# Mutating a minibinder against a bacterial Der GTPase domain

The target was the bacterial GTPase Der C-terminal KH-domain-like domain-containing protein.

Target sequence: MDTSPLNDLVERSVRKNPMARFQNRSMSISYATQTGIKPPTFIFFVPHAKGVHFSYERYLMNAIRSEFGFDKVPIKLIFRKKR

Starting binder: PEKAIKKFVKEMEKEAVKMSKKNGIMEPEKVAEGHVNEVEDFVETNPNLKLEDVKKEIEKNADIFKYAGMSPKDKDKLMKKLKKLAKKFIKEVQ

Modelled complex:
């Protein structure tokens, strides 16, 4: 998958529904890319991996499925600390 | 200890990138980064660091390699290499 459409979607999604703070710190997604295909797997770089709630993970999952047509396949989202 | 951490992180990243490339992973540098950054954060924020704690952290975050398509055999090889580097690191800072 081309990285530009994924990052555009992520930017729109976060703007529409801002991430909750973690321990009074701002949360954002600095970069996203696809890293696997069986199943489709996406990595997101964030300030604090532990700060991503499951409800927000589901929100992003639904956005990705709706935009890119992964309606009936399992997809995997992985959140990791940005350096 | 800061210099030792940087060396440890660099060595881990190098090994993870090599193994990721061997396995045809589509974003080998990003997959390696995703693993190594979590281990680095753990090491930097834990004042009473023991070898077994570092080994556990290395394994805890290794699912990124599986989902990227690394074979179980090569993932095991990578884990062994990273744990060996962890042993070297702990000896250096004790």

All structures and effects on binding described here were computed, and none has been tested experimentally.

## Lys30 to Phe and Ile64 to Leu

The first candidate changed two binder residues: Lys30 in helix 2, which lay against the target's Tyr31 and Phe45, and Ile64 in helix 3, which rested on its Ile43, Ile78 and Arg80. With both mutations, predicted affinity fell far below that of the starting design. No reliable complex emerged, so neither mutation could be singled out.

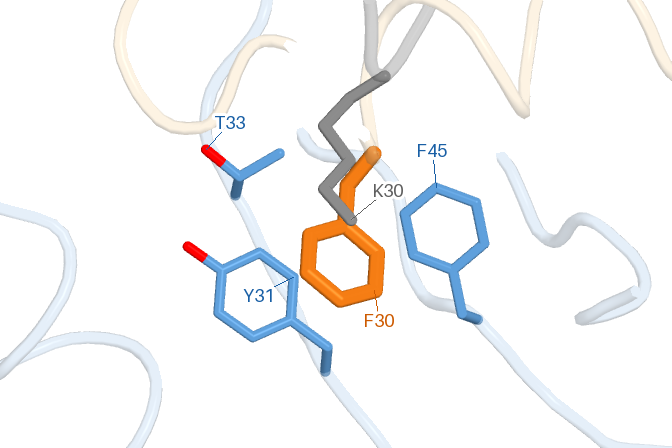
Lys30 to Phe beside target Tyr31, Thr33 and Phe45, with the old side chain gray, the new one orange and target residues blue. The close-ups each come from a single predicted structure, whose polar contacts are dashed; the text counts only contacts that most of the models share.

## Glu27 to Asn and Tyr67 to Gly

The binder's loop residue Glu27 hydrogen-bonded to target Thr33 and touched Thr35, while Tyr67 in helix 3 covered target Thr41, Lys76 and Ile78. Carrying Asn and Gly, the binder was predicted to badly underperform the current lead, still the starting design. Asn27 kept the Thr33 bond and added one to the target's Gln34 backbone, but Gly67 only grazed the surface. Losing the ring's packing was probably the larger cost.

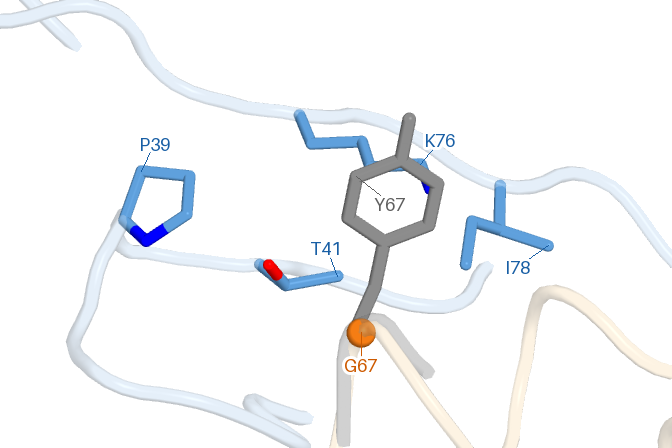
Tyr67 to Gly, with target Pro39, Thr41, Lys76 and Ile78.

## Val9 to His and Glu38 to Arg

Val9 in helix 1 just brushed target Arg83. Glu38 in helix 2 lay along target Arg80 and hydrogen-bonded to the Lys81 backbone. This variant was expected to bind less tightly than the current lead. The binder shifted pose, with Arg38 bonding to the backbone of target Ser66 and Glu67 and His9 making no lasting contact. A positive charge may have been unwelcome beside the target's basic C-terminal stretch.

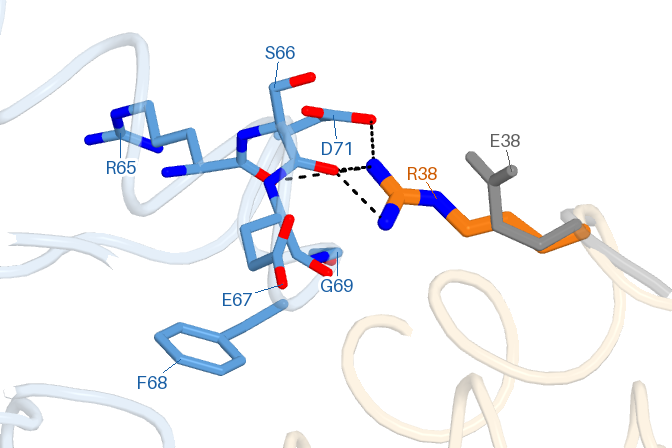
Glu38 to Arg, with the old binder laid onto the new pose near target Arg65, Ser66, Glu67 and Asp71.

## Gly34 to Ala

Gly34 in helix 2 hydrogen-bonded through its backbone to target Arg80. With Ala there, the modelled grip loosened greatly, and no dependable pose was found. Alanine usually favors a helix, so the likelier problem was a lack of room for its methyl group against the target.

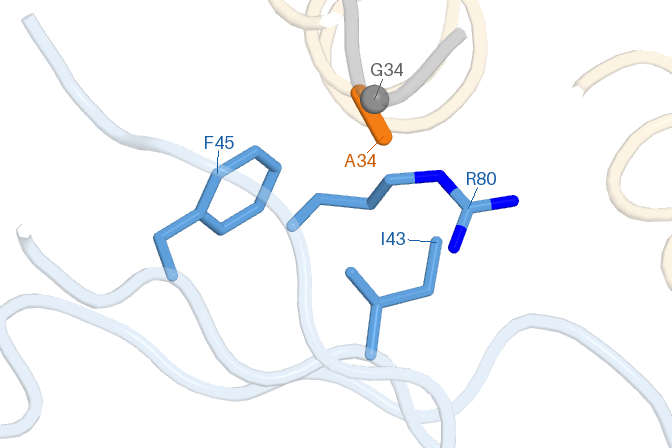
Gly34 to Ala, with target Ile43, Phe45 and Arg80.

## Asn37 to Tyr and Asn61 to Glu

Asn37 in helix 2 hydrogen-bonded to the target's Lys81 backbone and to Arg83, and Asn61 in helix 3 made a backbone hydrogen bond with target Arg80. Together, these mutations sharply weakened predicted binding. The complex was too uncertain to interpret, although a bulky ring would be a poor substitute for a small hydrogen-bonding amide.

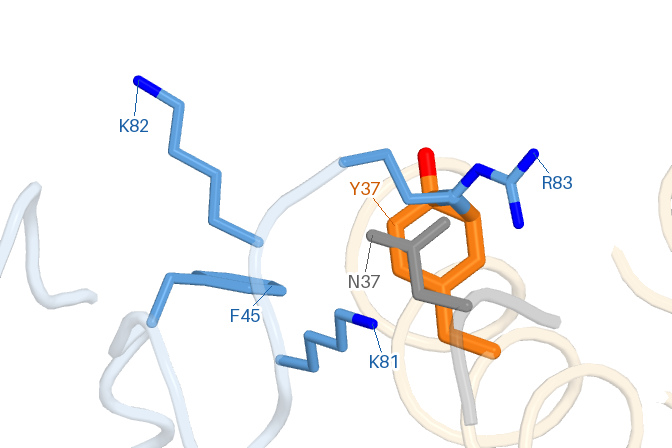
Asn37 to Tyr, with target Phe45, Lys81, Lys82 and Arg83.

## Val9 to Ser and Tyr67 to Arg

This candidate changed Val9, at the fringe near target Arg83, and Tyr67, on the target's Thr41, Lys76 and Ile78. Once the binder took on both, its computed engagement was severely impaired, with no credible pose. I suspect Arg67, which removed the ring and would have brought a positive charge near target Lys76.

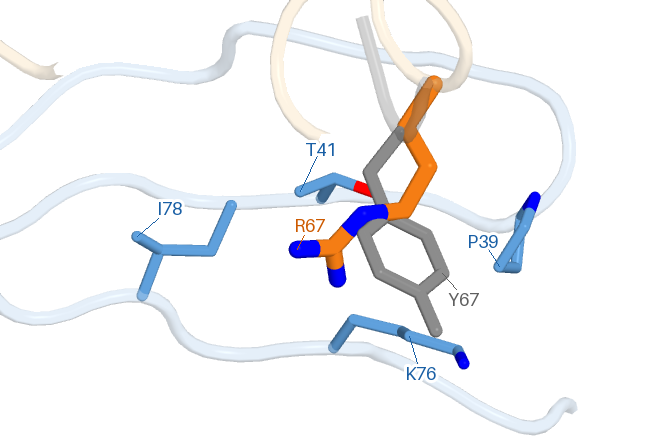
Tyr67 to Arg, with target Pro39, Thr41, Lys76 and Ile78.

## Val9 to Ala

Here Val9, with its faint contact to target Arg83, was changed alone. With Ala in its place, predicted affinity rose, and this candidate became the current lead. Ala9 had no persistent target contact, but binder Glu44 gained a salt bridge to Arg83 and binder Lys30 reached target Thr33. The benefit was presumably indirect, perhaps from a small adjustment in how the helices sat together.

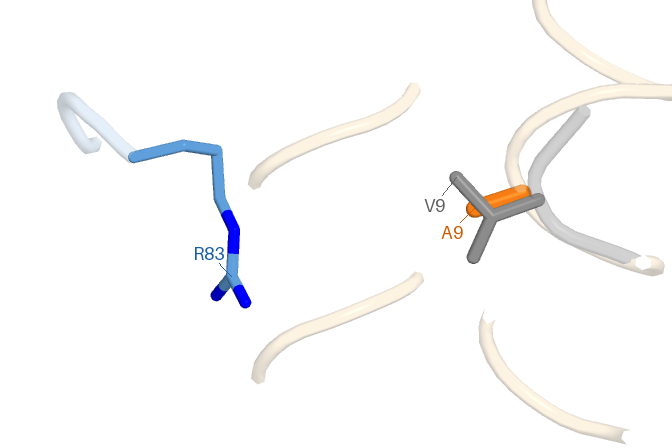
Val9 to Ala, with target Arg83.

## Gly34 to Ala, alongside Ala9

Gly34, the backbone partner of target Arg80, was mutated again in the new background. This binder was predicted to fall far short of the current lead. Ala34 pressed on target Ile43, Phe45 and Arg80, but its backbone bond was gone. The binder also lost the hydrogen bond from Glu27 to target Thr33, the salt bridge from Asp63 to Arg80, and Tyr67's contact with Ile78. The methyl group seemed to wedge the surfaces apart.

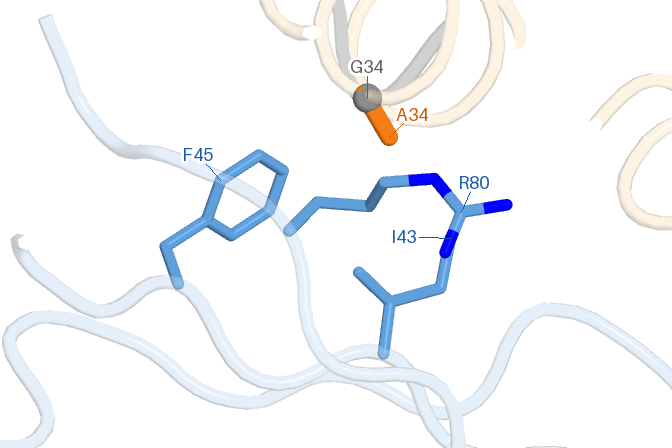
Gly34 to Ala, with target Ile43, Phe45 and Arg80.

## Lys30 to Glu and Glu38 to Asp

Lys30 now lay across target Tyr31, Thr33 and Phe45, while Glu38 still met Arg80 and the Lys81 backbone. The double variant was expected to bind far less tightly than the current lead, and it had no trustworthy pose. Both replacements were shorter and one reversed a charge, so lost packing or lost reach could have been responsible.

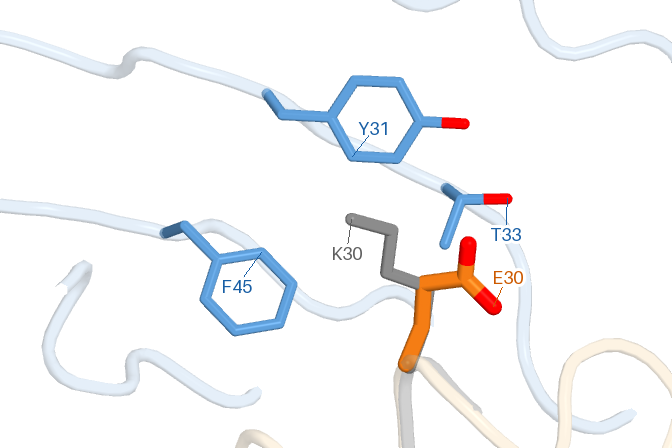
Lys30 to Glu, with the variant laid onto the earlier pose beside target Tyr31, Thr33 and Phe45.

## Glu33 to Tyr and Glu38 to Lys

Both glutamates sat in helix 2, Glu33 against target Phe45 and Glu38 against Arg80 and Lys81. The predicted grip of this variant slackened drastically, leaving no convincing complex. Removing two acids and adding a base probably spoiled the charge match with this part of the target.

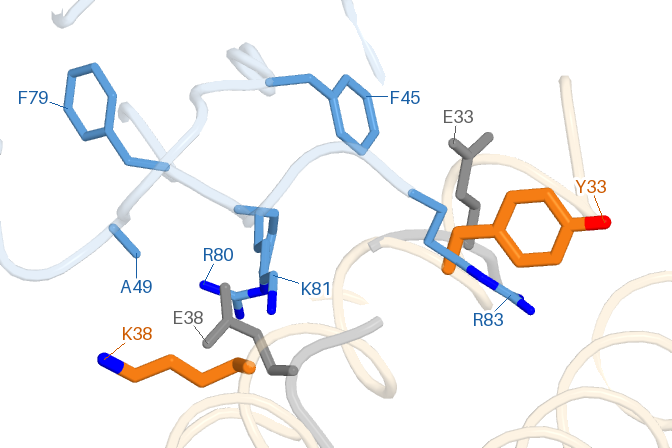
Glu38 to Lys and Glu33 to Tyr, with target Phe45, Arg80, Lys81 and Arg83.

## Ala68 to Ser

Ala68 in helix 3 made only glancing contact with target Thr35 and Gly36. Serine strengthened predicted binding and joined Ala9 in the current lead. Ser68 packed against Thr35 and hydrogen-bonded to it. Binder Tyr67 gained a backbone bond to target Thr41, although Glu27 lost its bond to Thr33. The hydroxyl apparently found a polar partner while adding little bulk.

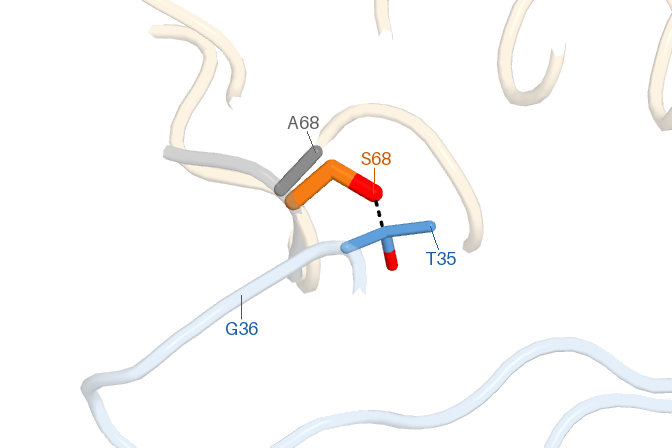
Ala68 to Ser, with target Thr35 and Gly36.

## Met26 to Arg and Lys75 to Glu

Met26, in the loop before helix 2, rested on target Thr35 and Gly36, whereas Lys75 in helix 4 had no regular target contact. When the binder took on both mutations, its modelled engagement was enhanced, and both were carried forward.

Arg26 hydrogen-bonded to target Thr3 and the backbones of Met1 and Gln34, and neighboring Glu27 bonded to target Tyr31 and Thr33. Glu75 stayed off the interface. A like-charge approach between binder Lys60 and target Lys50 disappeared, as did Asp41's salt bridge to target Lys81 and Tyr67's backbone bond. Arginine's reach and multiple donors offer a plausible explanation, but the more negative overall charge from Glu75 may also have helped.

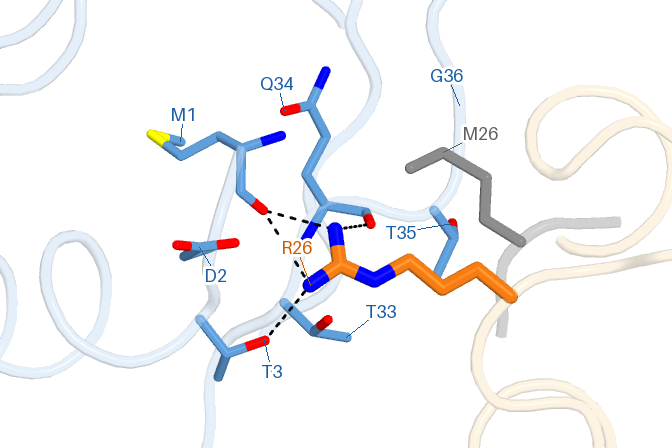
Met26 to Arg, with target Met1, Thr3, Gln34, Thr35 and Gly36.

## Asn37 to Gly

Asn37 bonded to the target's Lys81 backbone and lay against Lys81 and Arg83. With Gly there, computed affinity fell. Gly37 scarcely reached either residue. Binder Glu33 and Val36 picked up contacts with Arg83, while Val31 left target Thr35. The new contacts apparently could not make up for the lost amide, and glycine may also have destabilized the helix.

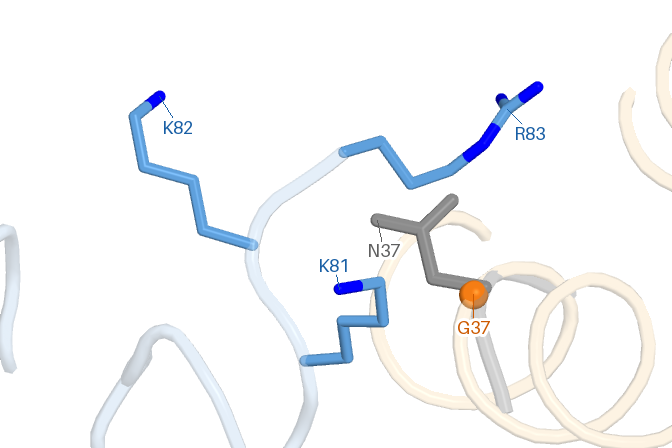
Asn37 to Gly, with target Lys81, Lys82 and Arg83.

## Tyr67 to Ser and Ser68 to Leu

Tyr67 now spanned target Pro39, Thr41, Lys76 and Ile78, and Ser68 bonded to Thr35. Carrying both mutations, the binder was predicted to trail the current lead by a wide margin. It could not be placed reliably, perhaps because it had given up both a broad packing surface and a hydrogen bond.

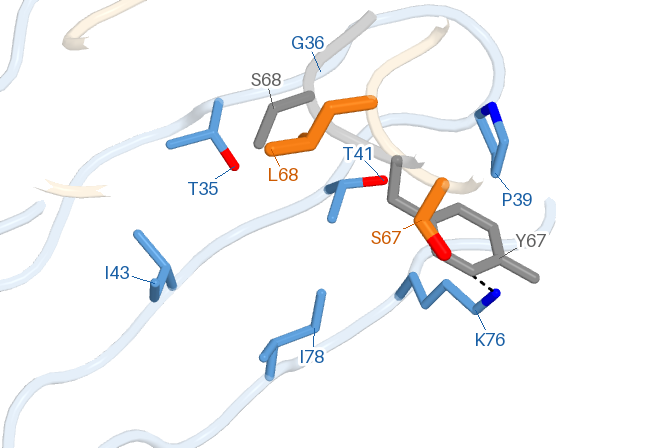
Tyr67 to Ser and Ser68 to Leu, with target Thr35, Pro39, Thr41, Lys76 and Ile78.

## Tyr67 to Glu and Ser68 to Thr

The same ring over target Pro39, Thr41, Lys76 and Ile78 and the same hydroxyl on Thr35 were exchanged for different side chains. This variant was expected to bind much less tightly than the current lead. Glu67 formed a salt bridge with Lys76 and touched Ile78, but left Pro39 and Thr41. Thr68 met Thr35 without a hydrogen bond, and binder Arg26 and Glu27 lost some of their bonds. Even with Asp41's bridge to target Lys81 restored, charge pairing seemed insufficient compensation.

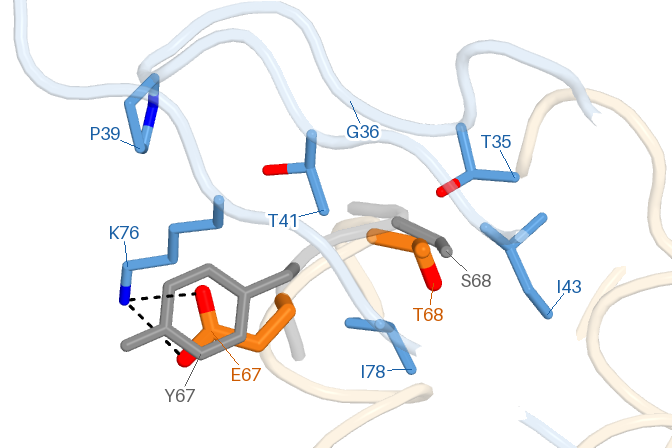
Tyr67 to Glu and Ser68 to Thr, with target Thr35, Pro39, Thr41, Lys76 and Ile78.

## Glu38 to Asp and Glu44 to Met

In helix 2, Glu38 contacted target Arg80 and Lys81, and Glu44 paired with Arg83. The computed grip of this variant loosened markedly, and no secure pose remained. Met44 could not form a salt bridge, and Asp38 may have been too short to reach the target backbone.

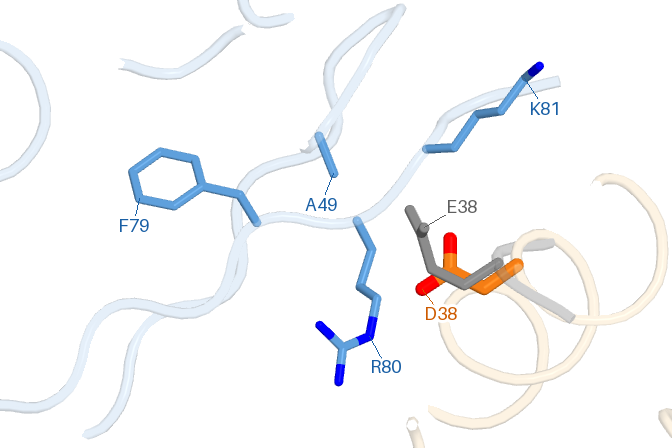
Glu38 to Asp, with target Ala49, Phe79, Arg80 and Lys81.

## Ile64 to Leu

Ile64, seated on target Ile43, Ile78 and Arg80, was now changed alone. Leucine weakened predicted binding. It touched the same partners, while elsewhere the binder regained Asp41's salt bridge and Ser68's packing on target Thr35 but lost Val31's. These contacts did not clearly explain the decline, though isoleucine's branching may simply have fitted better.

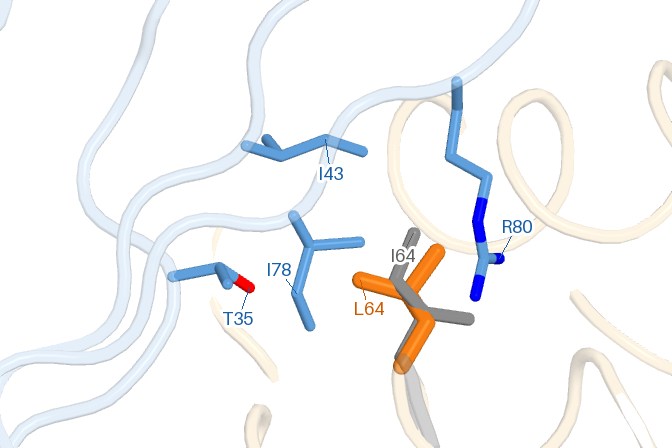
Ile64 to Leu, with target Thr35, Ile43, Ile78 and Arg80.

## Ser68 to Ala

This mutation removed the hydroxyl that bonded to target Thr35. With the binder reverted to Ala68, its predicted engagement was impaired. Alanine hardly touched Thr35, supporting the idea that the hydrogen bond accounted for serine's earlier benefit.

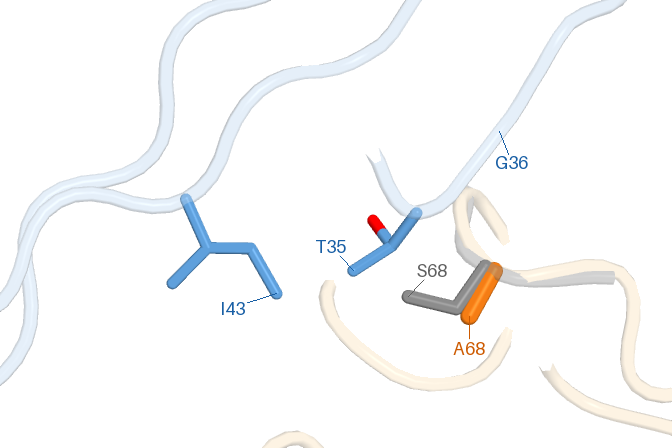
Ser68 to Ala, with target Thr35, Gly36 and Ile43.

## Asp63 to Glu

Asp63 in helix 3 formed a salt bridge with target Arg80. With Glu there, predicted affinity held about steady, and the current lead kept Asp. The longer side chain paired with target Lys76 instead and lay against Ile78, apparently trading one salt bridge for a comparable one.

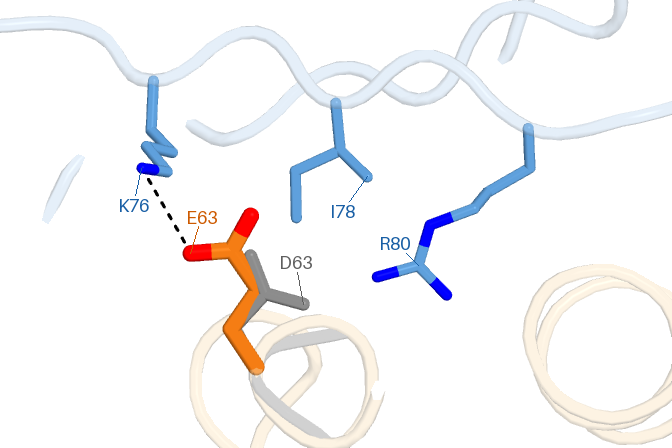
Asp63 to Glu, with target Lys76, Ile78 and Arg80.

## The resulting design

The best design combined Val9 to Ala, Met26 to Arg, Ala68 to Ser and Lys75 to Glu. It was predicted to bind far better than the starting binder, with a confidently modelled interface.

Final binder: PEKAIKKFAKEMEKEAVKMSKKNGIREPEKVAEGHVNEVEDFVETNPNLKLEDVKKEIEKNADIFKYSGMSPKDEDKLMKKLKKLAKKFIKEVQ

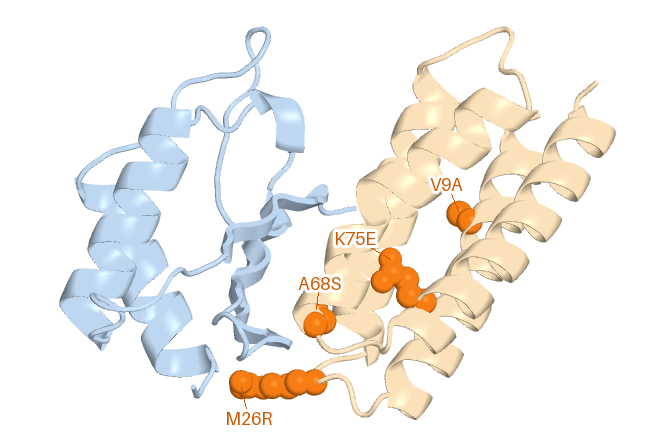
The final complex, with the target pale blue, the binder pale orange and the mutated side chains as orange spheres.

## What the target wants

The predictions favored close packing on the target's strands, with binder Gly34 allowing a tight approach to Arg80, Ile64 on Ile43 and Ile78, and Tyr67 across Pro39, Thr41, Lys76 and Ile78. Every candidate lacking that tyrosine fared far worse, although each carried a second mutation, as did those that replaced Lys30 over target Tyr31 and Phase45's neighboring surface.

Along the target's basic stretch from Arg80 to Arg83, the models favored the binder's Asn37 amide and kept the acids Glu38, Glu40 and Glu44, with either Asp or Glu acceptable at 63. Near target Thr35 they preferred the small hydroxyl of Ser68. Arg26, tested only with Glu75, extended hydrogen bonding to the target's N-terminus, and Ala9 seemed to help indirectly.

The changes to avoid, on these predictions, were even a methyl group at binder position 34, stripping the side chain at 37 and swapping Ile64 for Leu. Evidence from paired mutations also argued against losing the ring at 67, enlarging Ser68, and shortening Glu38 or reversing its charge.